Engineer: The target is the FimD/PapC C-terminal domain-containing protein from Vitreoscilla massiliensis.

Target sequence: MAPYSGAAVKVKFETKRGYPVLISLAPEVSLPLGAEVLDENNEVVGMVGQGNQLYVRVSKVQGVLRIANAACKIVYDISDVSEQDQLIRLRGVCRNEEA

Starting nanobody, numbered sequentially: QVQLVESGGGLVQAGGSLRLSCTASGRISGILILAWFRQAPGKEREFLATVTPSDDSTYYMDSVKGRFTISRDKGKNTVYLQMDSLKPEDTAVYYCTALDKSGGFRLYWGQGTQVTVSS

The two are predicted to dock like this:
Amino acid sequence: MAPYSGAAVKVKFETKRGYPVLISLAPEVSLPLGAEVLDENNEVVGMVGQGNQLYVRVSKVQGVLRIANAACKIVYDISDVSEQDQLIRLRGVCRNEEA
Amino acid sequence: QVQLVESGGGLVQAGGSLRLSCTASGRISGILILAWFRQAPGKEREFLATVTPSDDSTYYMDSVKGRFTISRDKGKNTVYLQMDSLKPEDTAVYYCTALDKSGGFRLYWGQGTQVTVSS
């Protein structure tokens, strides 16, 4: 959650349920390092890291992510992931928003 | 938890320079990405530049490439944004951001520092 908001955002949201996910994209994709990864509500849930990896923390077990400043949407589904893992690793496919 | 504190904002004439600082504290050993954003009144937040602590790789958006430089002082846990050739359209609140692996890819934001560029 971005801390700067015009609304009276409560800082009490100290812990959120969430799934840390490392999403690896194909090396052919060119993404801005540090670009925001947004969920379906346009909330920032992560960033593009080195090597076309997305570092995200999602609150739903499935959904669509969008990379700011890039024509890239990623559909993800982690419904079958064991709670034993602290970091979920996925391969993602970057889909053009025009498709 | 990571805390970020920005400083160095202020009023500057067009064509001038400012250096913003962002000092990180807390559990900082897991930070994967440090970045600068800005938000002008009535506009959406704009990503500007990033640095990766592991190897000091940097990235700049075209709007600031060649004018802004992101850098770090590893000993002081501080990231800088050197802003040169400032224009009135650079007027905004500037935010420092960290993405932390040890916090499960949590994002942390500073409070922001105001930069005002007069024509």
């Amino acid at each position: 959650m971005a801390p700067y908001s015009g609304a009276a955002v409560k800082v009490k949201f100290e812990t959120k349920r969430g799934y840390p996910v490392l999403i690896s994209l194909a090396p052919e994709v060119s993404l801005p390092l540090g670009a925001e990864v947004l969920d379906e509500n346009n909330e920032v849930v992560g960033m593009v890291g080195q090597g076309n990896q997305l570092y995200v923390r999602v609150s739903k077990v499935q959904g669509v992510l969008r990379i700011a400043n890039a024509a890239c949407k990623i559909v993800y589904d982690i419904s079958d992931v064991s709670e034993q893992d602290q970091l979920i690793r996925l391969r993602g496919v970057c889909r053009n928003e025009e498709a | 938890q990571v805390q970020l504190v920005e400083s160095g904002g202020g009023l500057v004439q067009a064509g001038g320079s400012l250096r913003l600082s962002c000092t990180a504290s807390g559990r900082i050993s897991g930070i994967l990405i440090l970045a600068w954003f800005r938000q002008a009144p009535g506009k959406e937040r704009e990503f500007l530049a990033t640095v990766t602590p592991s190897d000091d790789s940097t990235y700049y958006m075209d709007s600031v490439k060649g004018r802004f430089t992101i850098s770090r002082d590893k000993g002081k846990n501080t990231v800088y944004l050197q802003m040169d050739s400032l224009k009135p359209e650079d007027t905004a609140v500037y935010y420092c951001t960290a993405l932390d692996k040890s916090g499960g890819f949590r994002l942390y934001w500073g409070q922001g520092t105001q930069v005002t560029v007069s024509s």

Analyst: All structures and effects on binding here are a model's predictions, not measurements.

Engineer: The binder's Leu32, in CDR1, rests against target Tyr55. Is predicted binding tighter or looser after Leu32Ile?

Analyst: Looser. Isoleucine still meets Tyr55, so the contacts don't explain the loss. The starting design remains the current lead.

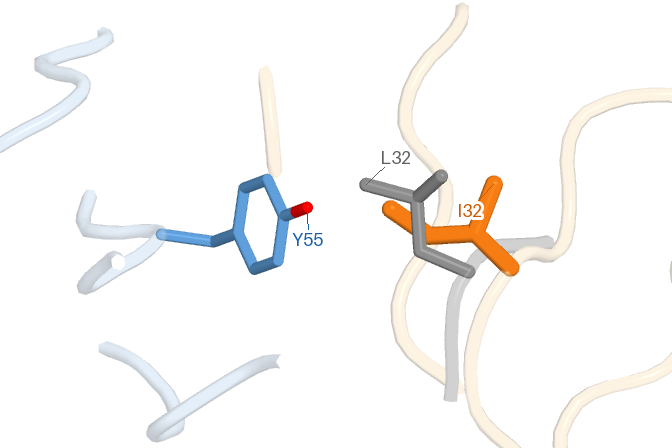
Leu32Ile beside target Tyr55, with the old side chain gray, the new one orange and target residues blue. Only one of the repeated predictions is pictured each time, with dashes for its possible hydrogen bonds; the description keeps to bonds found in a majority of the models.

Engineer: Say we combine Ile33Tyr, Tyr59Leu and Arg106Lys. Ile33 touches target Met47 and Tyr55, Tyr59 in CDR2 touches target Pro32 and Leu33, and Arg106 in CDR3 lies against target Arg57. Gain, loss or no real change?

Analyst: A large predicted loss, with no reliable placement of the binder. Tyrosine may crowd position 33, but no mutation can be singled out.

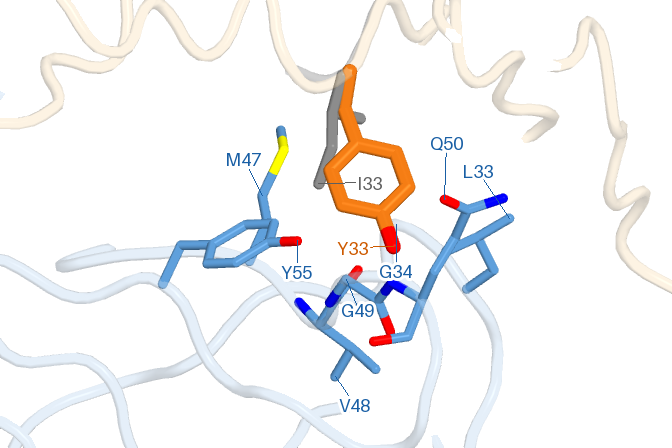
Ile33Tyr laid onto the earlier pose, near target Met47, Gln50 and Tyr55.

Engineer: Do Asp55Thr, Gly104Ser and Leu107Asn leave affinity intact? Asp55 hydrogen-bonds to target Gln50, Gly104's backbone bonds to target Arg57, and Leu107 covers target Val44, Gly46 and Met47.

Analyst: No, predicted affinity drops sharply, and the binding position becomes uncertain. Polar asparagine may suit that nonpolar patch poorly, though the other mutations could contribute.

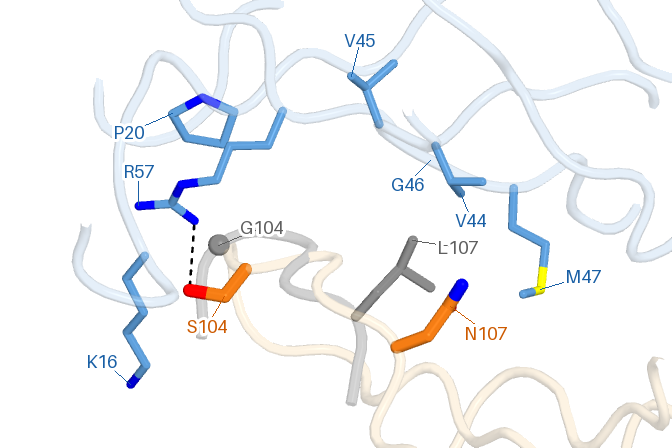
Leu107Asn and Gly104Ser near target Val44, Met47 and Arg57.

Engineer: Thr52 touches target Gln50, Tyr59 sits on target Pro32 and Leu33, and Leu99 in CDR3 meets target Gly46, Met47 and Tyr55. Say whether Thr52Tyr, Tyr59Ser and Leu99Trp raise binding.

Analyst: They don't; they lower predicted binding greatly, leaving no trustworthy complex. Adding two bulky rings while removing another plausibly spoils the fit.

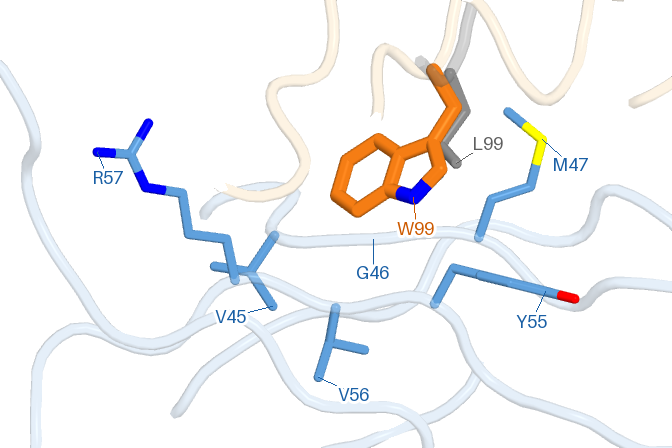
Leu99Trp near target Gly46, Met47 and Tyr55.

Engineer: Asp55, in CDR2, has that hydrogen bond to target Gln50. After Asp55Ala alone, does the binder attach better?

Analyst: Yes, it is predicted to attach better, and this becomes the current lead. Alanine only grazes Gln50, while binder Thr52 gains contact with target Leu33. The loop may settle differently, making the bond dispensable here.

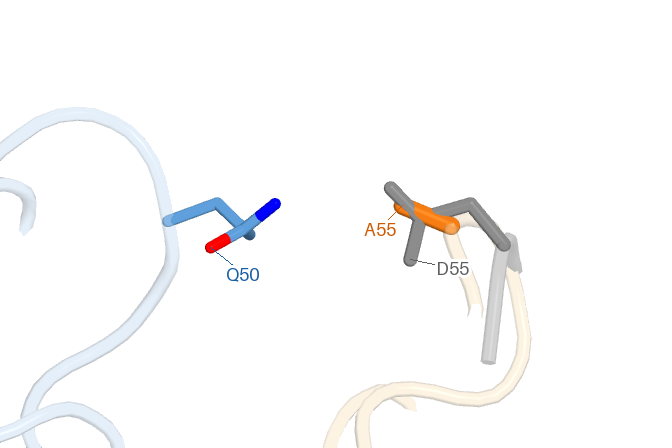
Asp55Ala beside target Gln50.

Engineer: In this lead, Thr50 hydrogen-bonds to the backbone of target Leu33 and touches Leu33 and Gly34, while Thr52 touches target Leu33 and Gln50. After Thr50Ser and Thr52Val, how well does it bind?

Analyst: Better than before, by prediction, so both mutations join the current lead. Serine keeps the bond but leaves Gly34, and valine keeps both neighbors. Valine replaces a hydroxyl with a methyl, which may suit the greasy Leu33, although neither mutation is isolated.

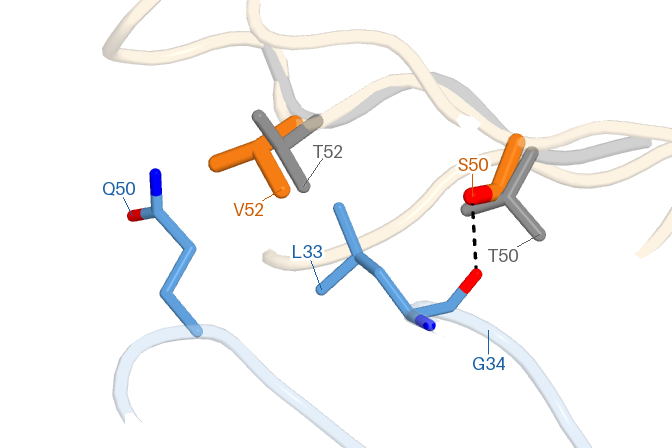
Thr50Ser and Thr52Val near target Leu33, Gly34 and Gln50.

Engineer: Ser50 bonds to target Leu33, and Gly103 in CDR3 just brushes target Arg57. Tighter or looser after Ser50Thr and Gly103Ser?

Analyst: Neither, really, in the prediction, so the lead stands. Threonine keeps the bond and regains Gly34, and Ser103 forms a backbone hydrogen bond to Arg57. Extra contacts need not bring a gain.

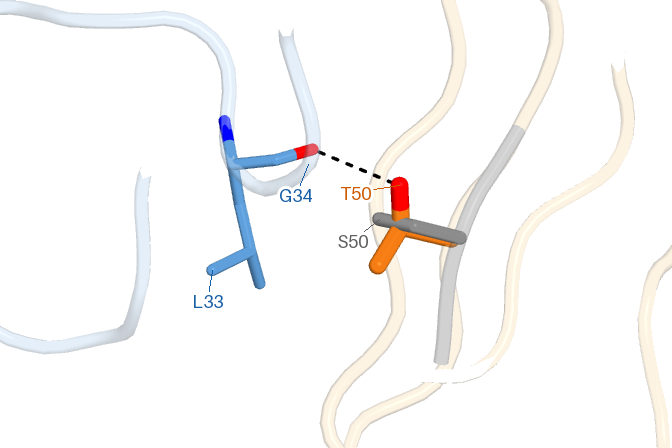
Ser50Thr beside target Leu33 and Gly34.

Engineer: Suppose we make Leu32Ile, Ser50Thr and Val52Thr. Leu32 touches target Tyr55, Ser50 bonds to target Leu33, and Val52 meets Leu33 and Gln50. Gain or loss?

Analyst: A large predicted loss. The new residues keep those neighbors, but the bond to Leu33 disappears. Binder Ile33, Leu99 and Leu107 also lose target Tyr55, Gly46 and Val44, respectively. Individually subtle changes seem to shift the whole interface together.

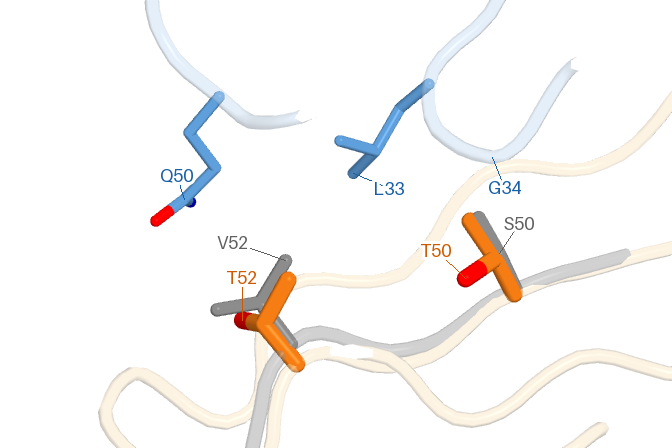
Ser50Thr and Val52Thr near target Leu33, Gly34 and Gln50.

Engineer: Ser57 in CDR2 hydrogen-bonds to target Gln50, while Lys101 in CDR3 has no lasting contact. Do Ser57Thr and Lys101Ser preserve affinity?

Analyst: Yes, predicted affinity is intact, and the lead is unchanged. Threonine's hydroxyl makes the same bond and Ser101 stays clear of the target, which probably explains the tie.

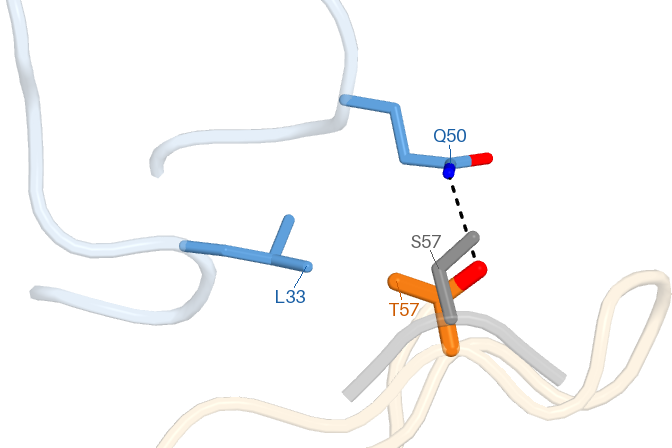
Ser57Thr near target Leu33 and Gln50.

Engineer: Leu107, in CDR3, lies over target Val44, Gly46 and Met47. Does Leu107Ser raise binding?

Analyst: It doesn't; it lowers predicted binding. Serine scarcely reaches Met47 and loses the other two. This patch appears to need a sizeable nonpolar side chain, consistent with the design containing Leu107Asn.

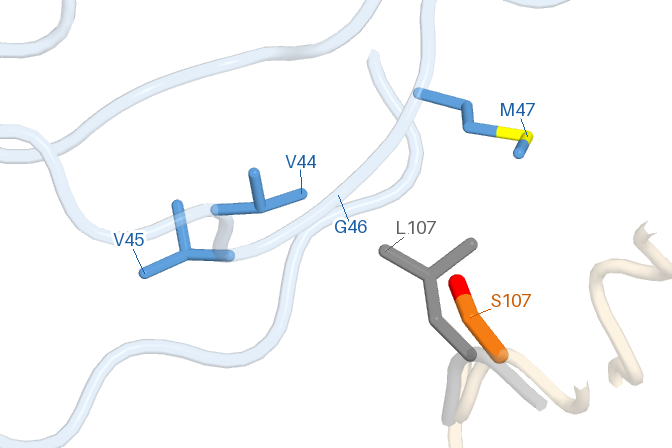
Leu107Ser near target Val44, Gly46 and Met47.

Engineer: Does the binder attach better with Tyr59Asn, Leu99Arg and Gly104Pro? The old residues contact target Pro32 and Leu33, the Met47 patch, and Arg57, respectively.

Analyst: No, it is predicted to attach far less well, without a convincing docked arrangement. Arginine brings charge to a nonpolar surface, proline restricts the backbone, and asparagine lacks tyrosine's ring. Any could be responsible.

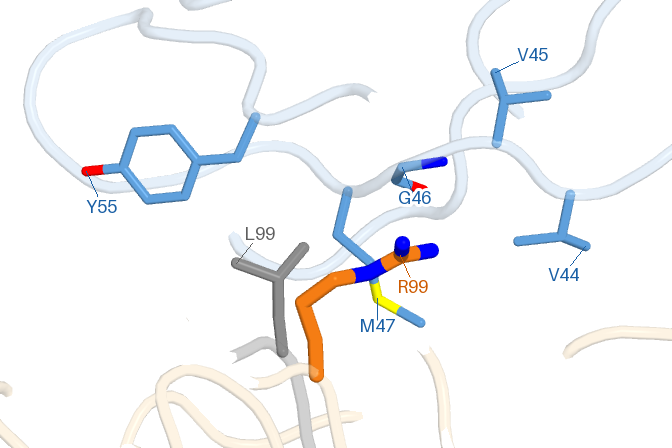
Leu99Arg near target Gly46, Met47 and Tyr55.

Engineer: Leu32 and Leu99 both touch target Tyr55, and Phe105 in CDR3 nestles among target Pro20, Val21, Leu22, Tyr55, Val56 and Leu87. How well does it bind after Leu32His, Leu99Gln and Phe105Tyr?

Analyst: Probably far less well, and the model cannot place it confidently. All three add polar groups to largely hydrophobic contacts, a likely shared cost.

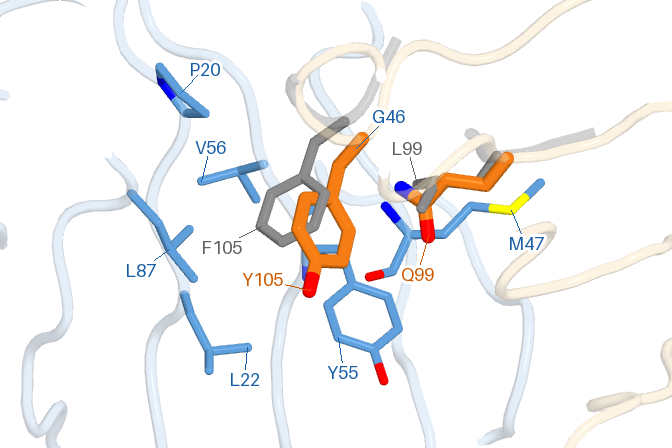
Phe105Tyr and Leu99Gln laid onto the earlier pose, near target Leu22, Met47, Tyr55 and Leu87.

Engineer: Ser50 touches target Leu33 and bonds to its backbone. Tighter or looser after Ser50Gly?

Analyst: Much looser, as modelled. Glycine makes no steady contact, and binder Phe47, Val52 and Tyr59 lose target Ala35, Leu33 and Pro32, respectively. The hydroxyl that serine and threonine share probably anchors this region.

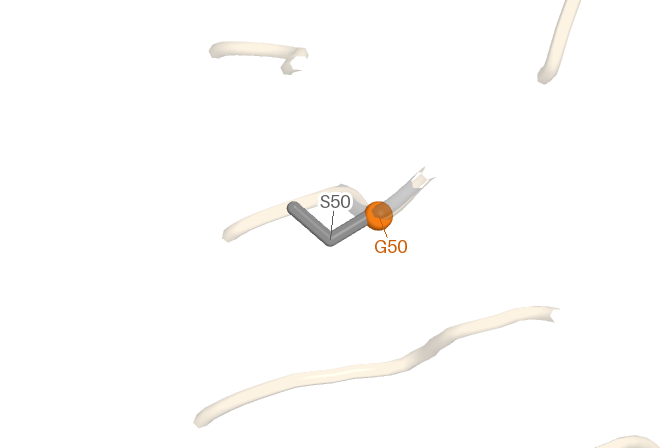
Ser50Gly with the old binder laid onto the new pose, and no target residue close enough to draw.

Engineer: Say we pair Leu32Ile with Tyr59Ile, changing the residues against target Tyr55 and target Pro32 and Leu33. Gain, loss or no real change?

Analyst: A large computed loss, with no dependable pose. Leu32Ile is unfavorable alone, and losing tyrosine's broad face may compound that.

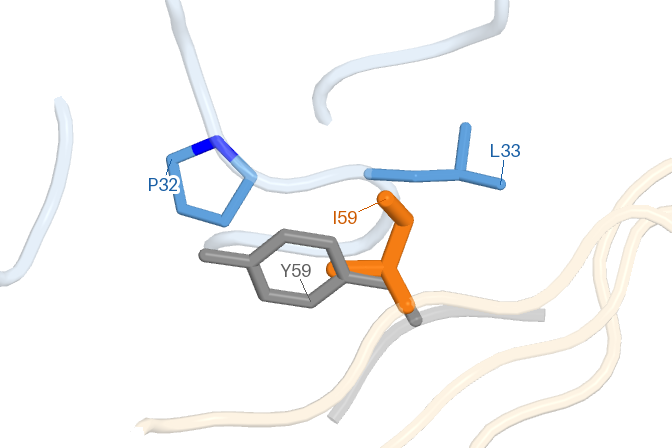
Tyr59Ile near target Pro32 and Leu33.

Engineer: Arg106 lies against target Arg57, positive beside positive. Does Arg106Pro leave affinity intact?

Analyst: No, predicted affinity drops. Proline holds no steady contact. Binder Trp109 gains target Glu36, but binder Ile33, Leu99 and Phe105 lose target Tyr55, Gly46 and Val21, respectively. Lost packing or a distorted CDR3 may outweigh any relief from repulsion.

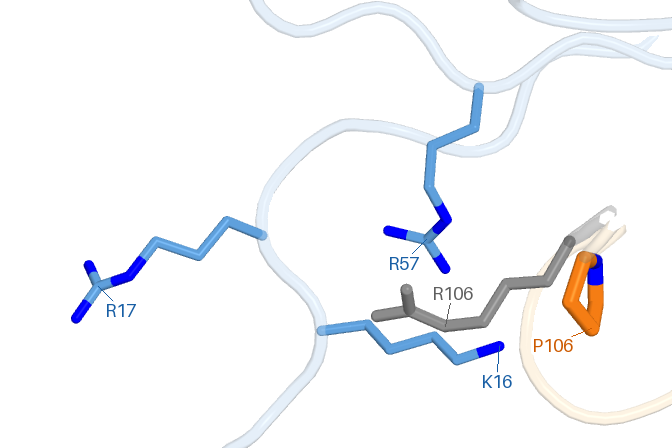
Arg106Pro near target Lys16, Arg17 and Arg57.

Engineer: Ala55 grazes target Gln50, Ser57 bonds to it, and Gly103 brushes target Arg57. Do Ala55Asp, Ser57Thr and Gly103Ser raise binding?

Analyst: They do in the prediction, and this becomes the current lead. Asp55 and Thr57 both bond to Gln50, while Ser103 hardly touches Arg57. Paired bonds may help, but Asp55Ala was itself a gain earlier, so aspartate's value may depend on its surroundings. No single mutation earns the credit.

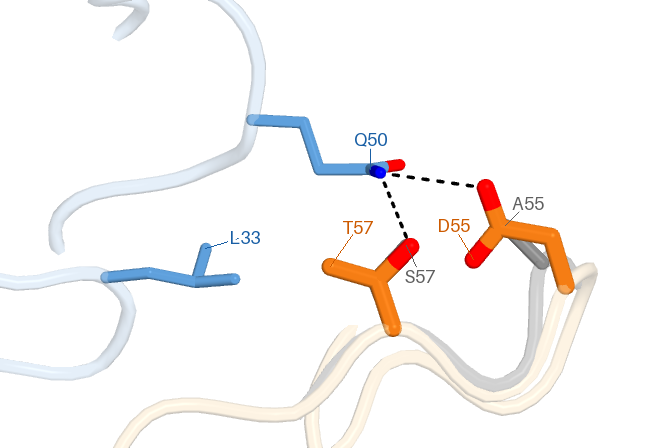
Ser57Thr and Ala55Asp near target Leu33 and Gln50.

Engineer: Does it attach better after Leu32Lys, Asp55Ile and Tyr59Val? Leu32 meets target Tyr55, Asp55 bonds to target Gln50, and Tyr59 covers target Pro32 and Leu33.

Analyst: No, predicted attachment is far weaker, and the pose is unresolved. Added charge, a lost hydrogen bond and a missing ring are all possible causes.

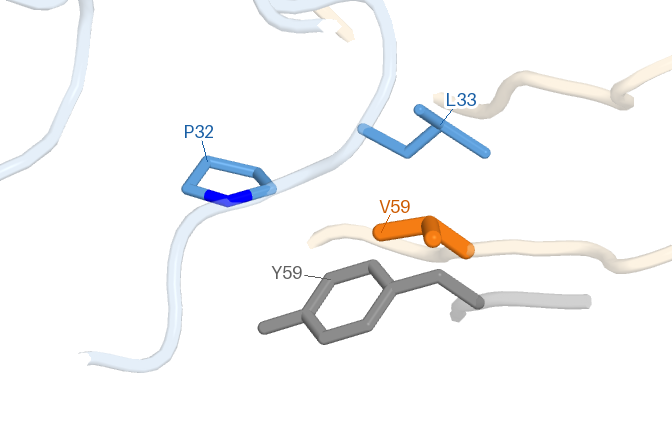
Tyr59Val near target Pro32 and Leu33.

Engineer: And how well does it bind with only Tyr59Val, at that same contact with target Pro32 and Leu33?

Analyst: Probably far less well. Valine keeps Leu33 but loses Pro32. Binder Phe47 and Met61 lose target Leu33 and Asn69, respectively, and Thr57 loses its bond to Gln50. The ring seems to support neighboring contacts, which fits the heavy losses in every design replacing it.

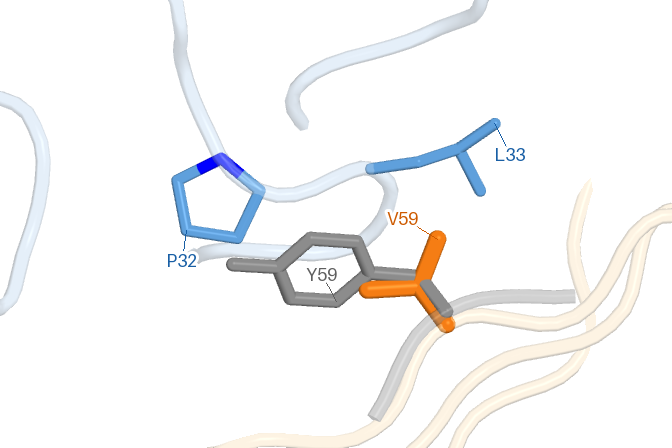
Tyr59Val alone, beside target Pro32 and Leu33.

Engineer: Which design is best overall?

Analyst: The current lead, carrying Thr50Ser, Thr52Val, Ser57Thr and Gly103Ser, with Asp55 restored. Its interface is confidently modelled, and it is predicted to bind far better than the start.

Final sequence: QVQLVESGGGLVQAGGSLRLSCTASGRISGILILAWFRQAPGKEREFLASVVPSDDTTYYMDSVKGRFTISRDKGKNTVYLQMDSLKPEDTAVYYCTALDKSSGFRLYWGQGTQVTVSS

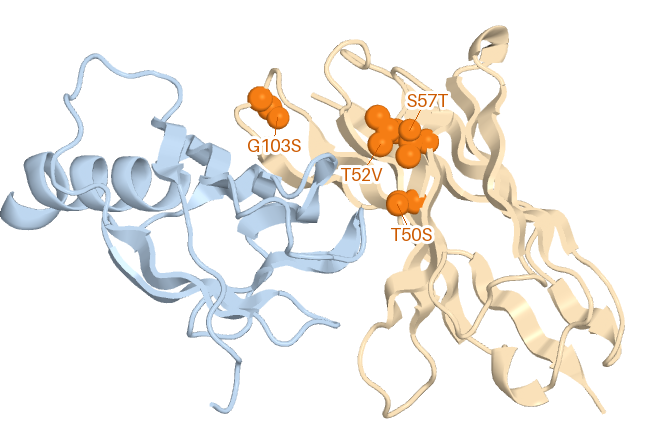
The final complex, with the target pale blue, the binder pale orange and side chains differing from the start as orange spheres.

Engineer: What does this target want from a binder?

Analyst: The predictions favor hydrophobic cover over target Met47 and Tyr55, supplied by binder Leu32, Ile33, Leu99 and Leu107, with Phe105 in the neighboring nonpolar pocket. Single mutations support leucine at 32 and 107; evidence for the others is less direct.

Around target Pro32 and Leu33, they favor tyrosine at binder position 59, a small hydroxyl-bearing residue at 50 and probably valine at 52. Target Gln50 takes hydrogen bonds from Thr57 and Asp55, though alanine can serve at 55. Binder Arg45 forms a salt bridge with target Glu36, an untested contact, and Arg106 bonds to the backbone of target Lys16 in the final model.

They argue against shrinking Tyr59, glycine at 50, proline at 106, isoleucine at 32, and polar or charged replacements in the hydrophobic patch.